Researcher: The target is a BrnT family toxin from Curvibacter: MVELEYDLLKNEANIRDRGLSYEWVRQFDFESSLIWQDTRQHYSEARYIALGLIGSRAHVVVYAETDRGIRVISFRKANHREQRRYEQETQSRNG

The starting nanobody, numbered sequentially along its chain, is: QVQLVESGGGLVQAGGSLRLSCAASGRTDGLILMGWFRQAQGKEREFVATILGALGITYYTNSVKGRFTISRDDATNTVYLQMNSLKPEDTAIYYCAAAPSYRPSGGPSPDHYDYWGQGTQVTVSS

In silico complex, binder last:
């Protein structure tokens, strides 16, 4: 089982600002997600962006790998463009 | 930009084991999906196994489940395929493949992978 780590203060801020706990990433469907490396900056460790579902709603998780799982760096609901991208990339590819 | 080199192929008796290695070099940061395909003489290239290195999630074609294990050493950007209980029908050229992204149902599709090795022959005699 992949373990989940995160900064407690960042989680508290995310709950306050977005109503989303990083703990909810445990319900995020990584297997059905689109995942790519975050290359927006030269980070000291590789960071990844996952666009995927919790229930029926798309979300975005930015994370890094740890020895035992992942560390959540940011977590939010997907915007309209990201939701459309997810739907196109996961459903129309098999048509 | 990215080169993949397979090694570890050879001739082995049925029931035996081999371990394939695939070393990635070049711009290897962000290769989050690495895997193995194989092509037997006269057949199309088929999916064997893939690993989503960021999460360690693995996928296998049904005929190798329980016998083959894919793994990755993130420090060296090397992926391995441990092949146990080998059968004559496992005889093929084994190709390493890599991609900088992942999508659902993309792992088994050769079209999803951007980079390919030259292949290593595995021959399983009865």
């Amino acid at each position: 089982m992949v373990e989940l780590e995160y900064d407690l203060l960042k989680n508290e801020a995310n709950i306050r600002d977005r109503g989303l706990s990083y703990e909810w990433v445990r319900q995020f469907d990584f297997e059905s997600s689109l995942i790519w490396q975050d290359t927006r900056q030269h980070y000291s460790e590789a960071r990844y962006i996952a666009l995927g579902l919790i229930g029926s709603r798309a979300h975005v998780v930015v994370y890094a790998e740890t020895d035992r799982g992942i560390r959540v760096i940011s977590f939010r609901k997907a915007n309209h463009r990201e939701q459309r991208r997810y739907e196109q990339e996961t459903q129309s590819r098999n048509g | 930009q990215v080169q993949l080199v397979e090694s570890g192929g050879g001739l082995v008796q049925a029931g035996g084991s081999l371990r394939l290695s695939c070393a990635a070099s070049g711009r290897t940061d962000g290769l989050i999906l690495m895997g193995w395909f194989r092509q037997a003489q006269g057949k199309e290239r088929e999916f064997v196994a893939t690993i989503l290195g960021a999460l360690g999630i693995t996928y296998y074609t049904n005929s190798v489940k329980g016998r083959f294990t894919i793994s990755r050493d993130d420090a060296t950007n090397t992926v391995y395929l441990q092949m146990n209980s080998l059968k004559p029908e496992d005889t093929a050229i084994y190709y390493c493949a890599a991609a900088p992204s992942y999508r659902p149902s993309g792992g088994p599709s050769p079209d999803h992978y951007d980079y390919w090795g030259q292949g290593t022959q595995v021959t399983v005699s009865s």

Where does it sit?

Modeller: Against target strands carrying Leu34 to Gln37, Tyr48, Tyr63 and Glu65, and the loop from Phe30 to Ser33. All structures and binding effects here are model predictions, so experiments might disagree.

Researcher: The first design changes CDR3 proline 100 to aspartate and proline 104 to glycine. Pro100 grazes target Trp36 and Gln37, while Pro104 rests on target Ser32, Ser33 and Thr90.

Modeller: Predicted binding is stronger, making this the current lead. Asp100 stays peripheral, but Gly104 forms a backbone hydrogen bond with target Ser33, probably using the amide hydrogen that proline lacks. Either edit could contribute.

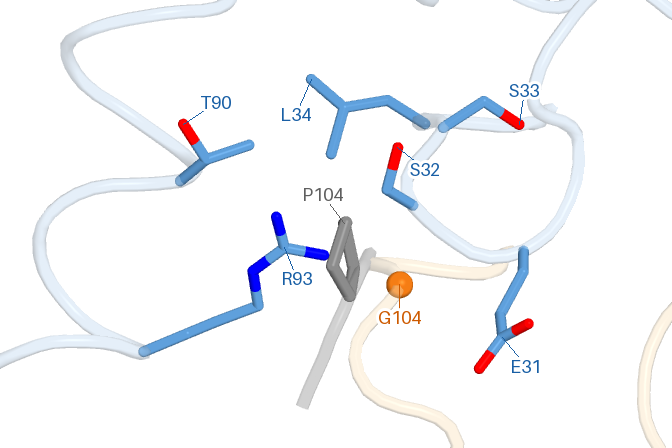
Proline 104 to glycine near target Ser33, with old side chains gray, new ones orange and target residues blue. Here and below, any dashes link polar atoms that lie close in one sampled model; the discussion ignores those that don't recur across predictions.

Researcher: What about tyrosine 102 to arginine with arginine 103 to tyrosine, in CDR3? Tyr102 lies against target Glu31 and Ile35, hydrogen-bonding to both backbones. Arg103 has a backbone hydrogen bond to target Arg93.

Modeller: This is expected to be a much weaker binder. No reliable pose emerges, so contacts cannot explain why.

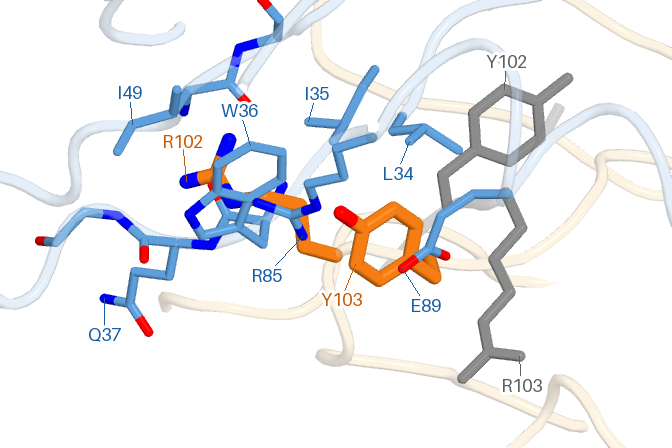
Tyrosine 102 to arginine and arginine 103 to tyrosine, laid onto the earlier pose, near target Leu34, Ile35 and Glu89.

Researcher: And tyrosine 102 to phenylalanine with CDR2 alanine 54 to valine? Ala54 touches target Glu65 and makes a backbone hydrogen bond to it.

Modeller: Predicted binding is far weaker, again with uncertain placement. Losing tyrosine's hydroxyl or adding valine's bulk could be responsible.

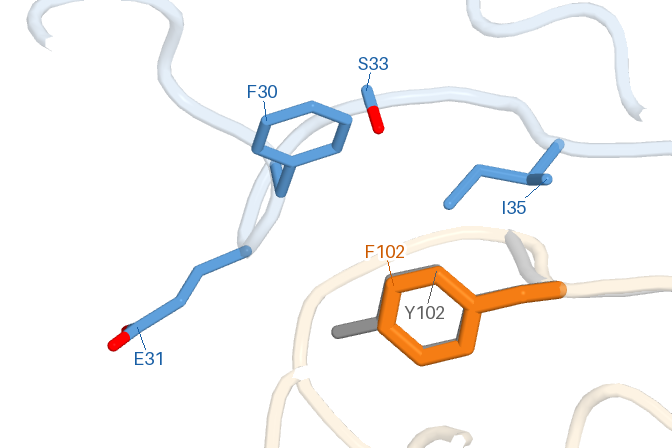
Tyrosine 102 to phenylalanine beside target Glu31 and Ile35.

Researcher: Suppose tyrosine 102 to phenylalanine accompanies arginine 103 to valine, at the position bonded to target Arg93?

Modeller: Expect a much weaker binder. With no dependable structure, I can only suspect that the lost polar groups matter.

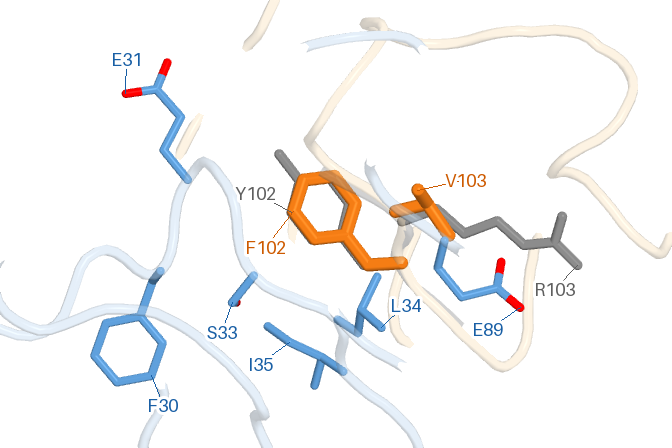
Tyrosine 102 to phenylalanine and arginine 103 to valine near target Glu31, Leu34 and Glu89.

Researcher: How about tyrosine 102 to phenylalanine with CDR1 isoleucine 32 to valine? Ile32 nestles against target Ile35, Trp36 and Tyr48.

Modeller: Predicted binding is much weaker. The shorter Val32 loses target Trp36. Phe102 keeps its packing and backbone pairing but, lacking a hydroxyl, cannot bond to target Glu31's backbone. Both losses plausibly hurt.

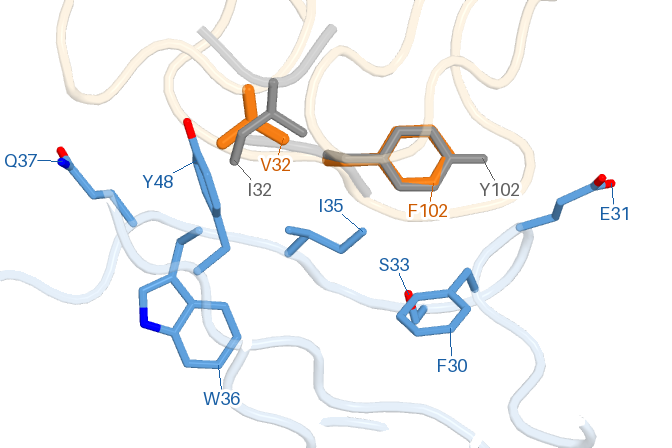
Tyrosine 102 to phenylalanine and isoleucine 32 to valine near target Glu31, Ile35 and Tyr48.

Researcher: Next come tyrosine 102 to lysine and CDR1 aspartate 29 to glutamine. Asp29 brushes target Gln37 and Ala46.

Modeller: The prediction is weaker binding. Gln29 still brushes target Gln37. Lys102 bonds to the backbones of target Glu31 and Ser33, but packing on Glu31 disappears, as does binder Gly104's bond. Hydrogen bonding may not replace a ring.

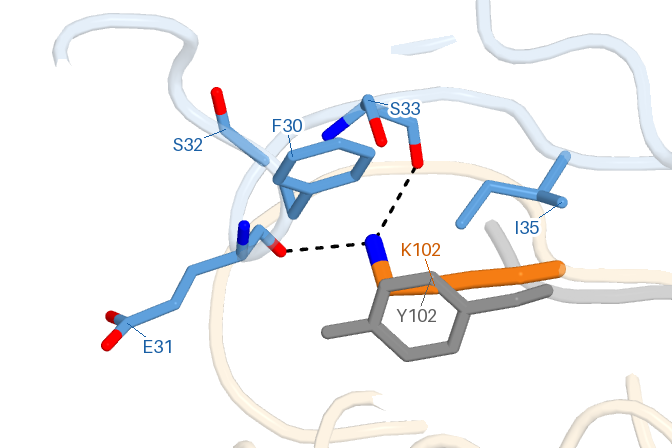
Tyrosine 102 to lysine beside target Glu31, Ser33 and Ile35.

Researcher: What of tyrosine 102 to valine with glycine 104 to arginine, where the backbone pairs with target Ser33?

Modeller: Binding is predicted to be far weaker, with no trustworthy pose. Removing the ring and crowding position 104 are both possible causes.

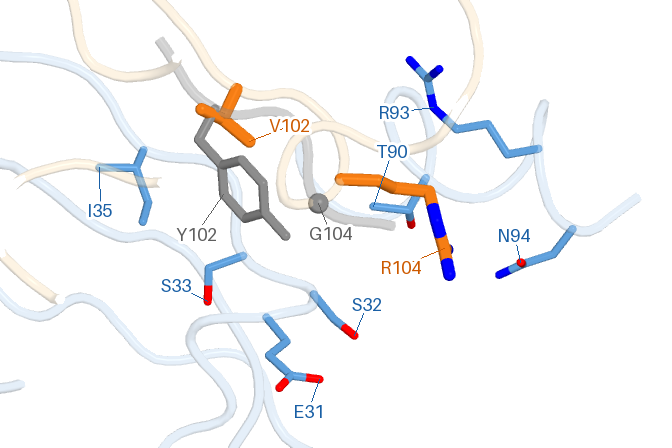
Tyrosine 102 to valine and glycine 104 to arginine near target Glu31, Ser33 and Ile35.

Researcher: Now aspartate 29 to glutamate and CDR3 serine 101 to isoleucine. Asp29 skims target Gln37 and Ala46, and Ser101 skims target Ile35 and Trp36.

Modeller: This is expected to be a stronger binder and becomes the current lead. The longer Glu29 reaches target Thr39, Ile101 adds light contact with target Leu34 and Arg85, and binder Arg103 settles against Leu34. Extra reach and hydrophobic cover may both help.

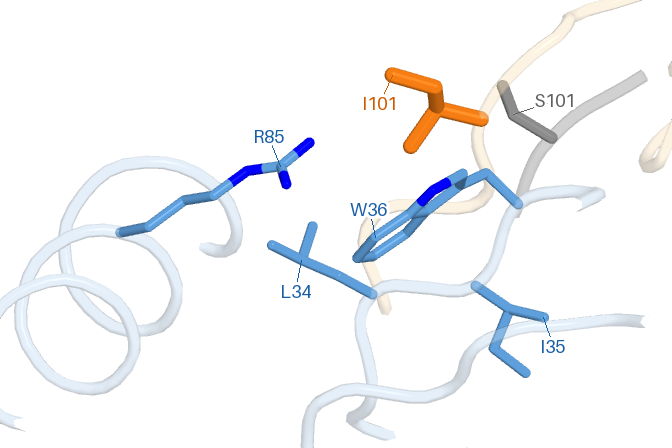
Serine 101 to isoleucine near target Leu34, Ile35, Trp36 and Arg85.

Researcher: On this lead, what do alanine 54 to valine and tyrosine 102 to phenylalanine do? The old residues bond to target Glu65 and Glu31, respectively.

Modeller: Predicted binding is weaker. Val54 meets target Tyr48 and Tyr63, but both hydrogen bonds vanish, and binder Tyr59 leaves target Glu31. The added packing apparently cannot compensate.

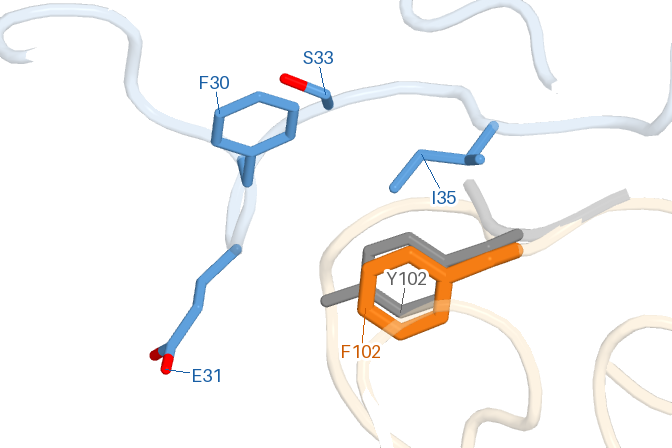
Tyrosine 102 to phenylalanine near target Phe30, Glu31 and Ile35.

Researcher: Consider CDR1 glycine 30 to leucine and CDR2 leucine 55 to isoleucine. Gly30's backbone bonds to target Gln37, while Leu55 lightly touches target Tyr63, Glu65 and Ile70.

Modeller: That makes a weaker predicted binder. Ile55 leans on target Phe30, and Leu30 rests on target Gln37 without the hydrogen bond, which may need glycine's backbone freedom.

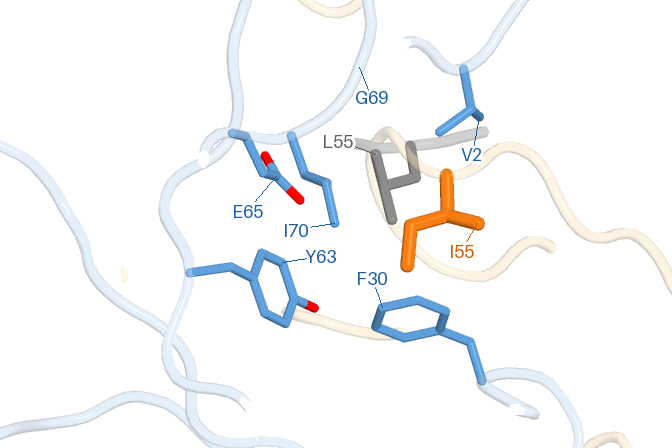
Leucine 55 to isoleucine near target Phe30, Tyr63 and Ile70.

Researcher: And isoleucine 32 to valine with tyrosine 102 to phenylalanine on this lead? Ile32 sits against target Ile35 and Tyr48, and Tyr102 still bonds to target Glu31.

Modeller: Binding is expected to be weaker. Val32 keeps target Tyr48 but trades Ile35 for Trp36 and Gln37. Phe102 again lacks the hydroxyl bond, a likely recurring cost.

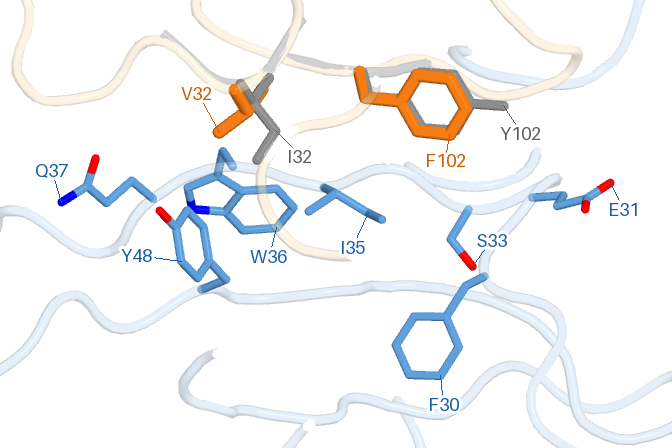
Tyrosine 102 to phenylalanine and isoleucine 32 to valine near target Glu31, Trp36 and Gln37.

Researcher: What about tyrosine 102 to phenylalanine with arginine 103 to valine here? Arg103 now covers target Leu34 and forms a salt bridge with target Glu89.

Modeller: Predicted binding is far weaker. Val103 still covers Leu34 but has no charge for Glu89, and Phe102's bond to target Glu31 is missing. Losing these neighbouring polar anchors probably explains the drop.

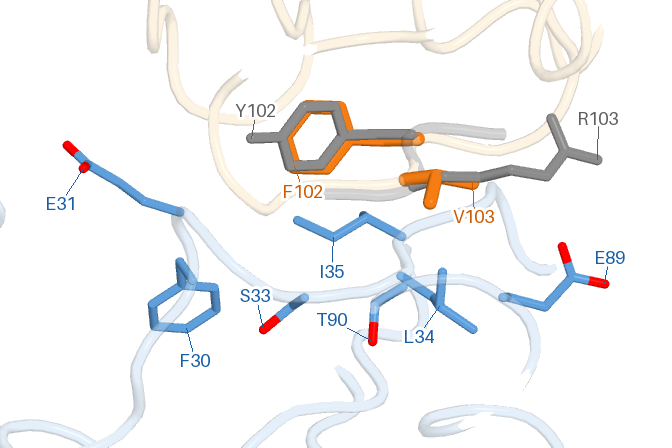
Tyrosine 102 to phenylalanine and arginine 103 to valine beside target Glu31 and Glu89.

Researcher: In CDR2, take glycine 53 to methionine and tyrosine 59 to tryptophan. Gly53 grazes target Glu65, and Tyr59 lies against target Glu31.

Modeller: Predicted binding is stronger, so this becomes the current lead. Both new residues touch the target only lightly, suggesting an indirect benefit. In the binder's framework, Arg72 gains a salt bridge with target Glu65, and Asp74 no longer sits close to that like charge. Binder Leu55 also settles on target Tyr63.

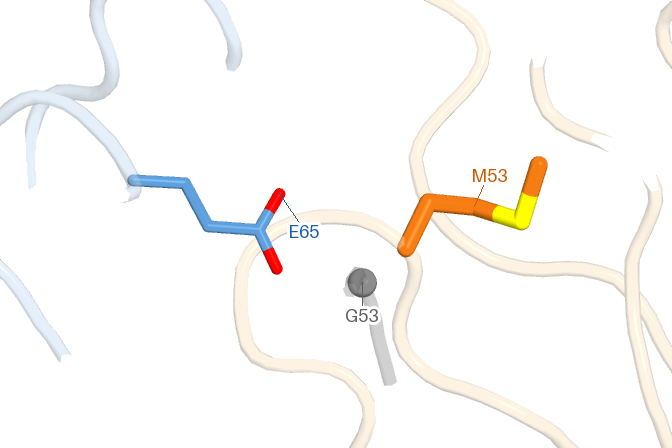
Glycine 53 to methionine near target Glu65.

Researcher: Then methionine 53 to phenylalanine, with tyrosine 102 to phenylalanine? Met53 brushes target Tyr48 and Glu65.

Modeller: A weaker binder is predicted. Phe53 finds no lasting contact, Phe102 loses the bond to target Glu31, and binder Glu29 leaves target Thr39. New packing elsewhere in CDR2 seems insufficient to offset that.

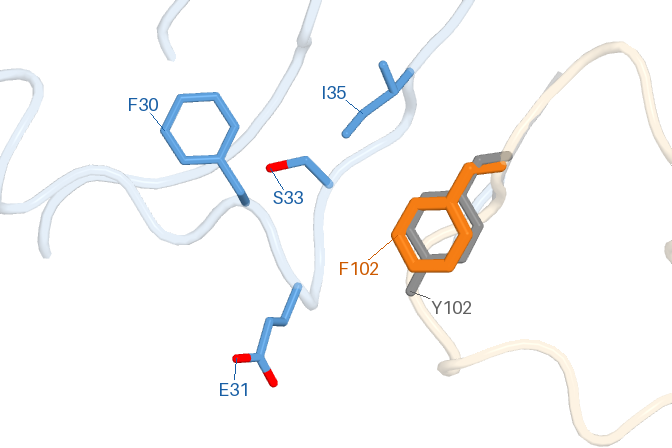
Tyrosine 102 to phenylalanine beside target Glu31, Ser33 and Ile35.

Researcher: How about methionine 53 to asparagine, near target Glu65, with glycine 104 to tyrosine, at the bond to target Ser33?

Modeller: Expected binding is much weaker. Asn53 keeps methionine's light contacts, but binder Arg72's salt bridge disappears. Tyr104 rests on target Ser32 and gives up the backbone bond, suggesting this position suits glycine.

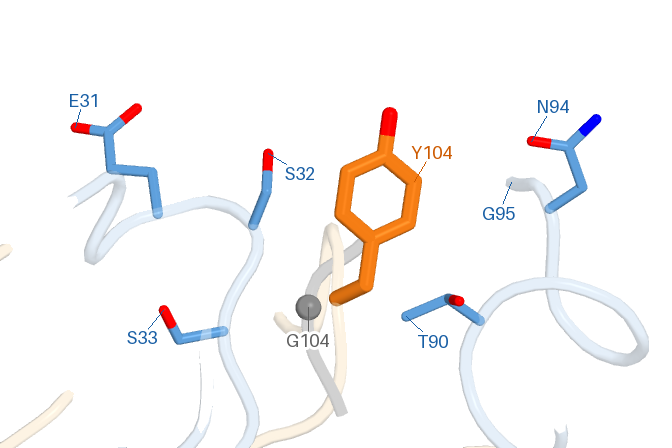
Glycine 104 to tyrosine near target Ser32, Ser33 and Thr90.

Researcher: And CDR2 leucine 52 to isoleucine with CDR3 serine 105 to arginine? Leu52 skims target Ile35, and Ser105 skims target Glu31.

Modeller: Binding comes out weaker in the prediction. Arg105 bonds to target Ser32 and binder Ala54 to target Tyr63, but Ile52 loses steady contact and binder Leu55 shifts from Tyr63 to target Ile35. These mixed changes leave the cause unclear.

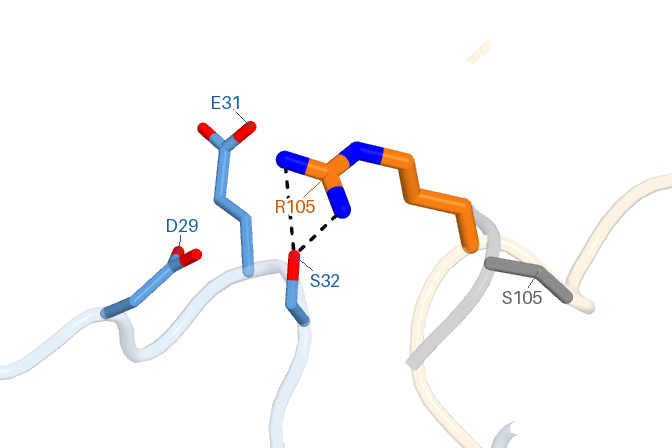
Serine 105 to arginine near target Glu31 and Ser32.

Researcher: What about CDR1 leucine 31 to isoleucine with leucine 55 to proline? Leu31 grazes target Gln37, while Leu55 rests on target Phe30 and Tyr63.

Modeller: It is expected to be a stronger binder and becomes the current lead. Ile31 still grazes Gln37, and Pro55 keeps Phe30. Binder Ala54 gains a backbone bond to target Tyr63 and packing on Glu65, though packing on target Trp36 is lost. Proline may brace CDR2, but its effect cannot be separated from Ile31's.

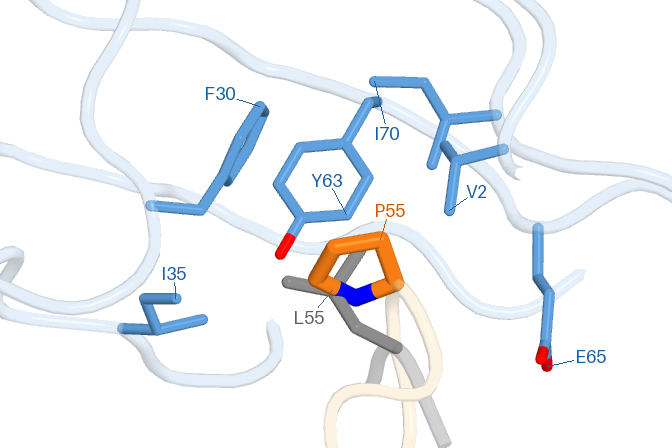
Leucine 55 to proline near target Phe30, Tyr63 and Glu65.

Researcher: Which design is best overall?

Modeller: That one, with a confidently modelled interface and far stronger predicted binding than the start. It carries Glu29, Ile31, Met53, Pro55, Trp59, Asp100, Ile101 and Gly104: QVQLVESGGGLVQAGGSLRLSCAASGRTEGIILMGWFRQAQGKEREFVATILMAPGITWYTNSVKGRFTISRDDATNTVYLQMNSLKPEDTAIYYCAAADIYRGSGGPSPDHYDYWGQGTQVTVSS

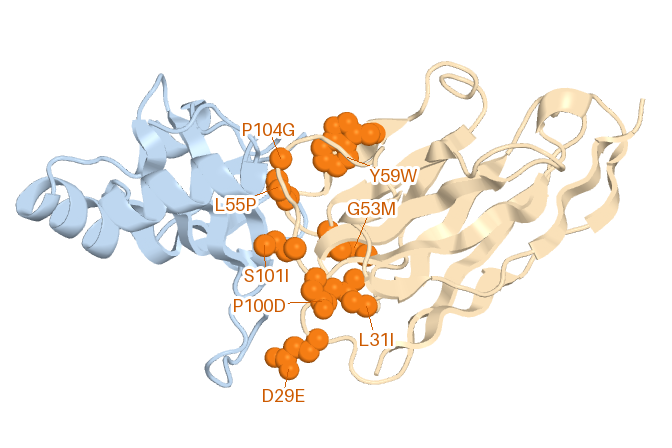
The final complex, with the target pale blue, the binder pale orange and side chains differing from the start as orange spheres.

Researcher: So what does this target want?

Modeller: The predictions favor a CDR3 that pairs with the target's backbone. Binder Tyr102 pairs with target Ile35, supplying a ring and a hydroxyl for Glu31, while binder Gly104 pairs with target Ser33. Binder Ile101 and Arg103 cover target Leu34, with arginine's charge meeting Glu89.

They also favor hydrophobic binder residues Ile32 and Leu52 against target Ile35, and Pro55 against target Phe30. Small binder residues Gly30 and Ala54 make backbone bonds to target Gln37 and Tyr63, and binder Glu29 reaches target Thr39. Target Glu65 prefers a positive neighbour such as binder Arg72.

Although edits always come in pairs, leaving individual effects uncertain, the predictions argue against replacing Tyr102, removing Arg103's charge, or adding bulk at binder positions 30, 54 and 104, where it tends to trade hydrogen bonds for packing.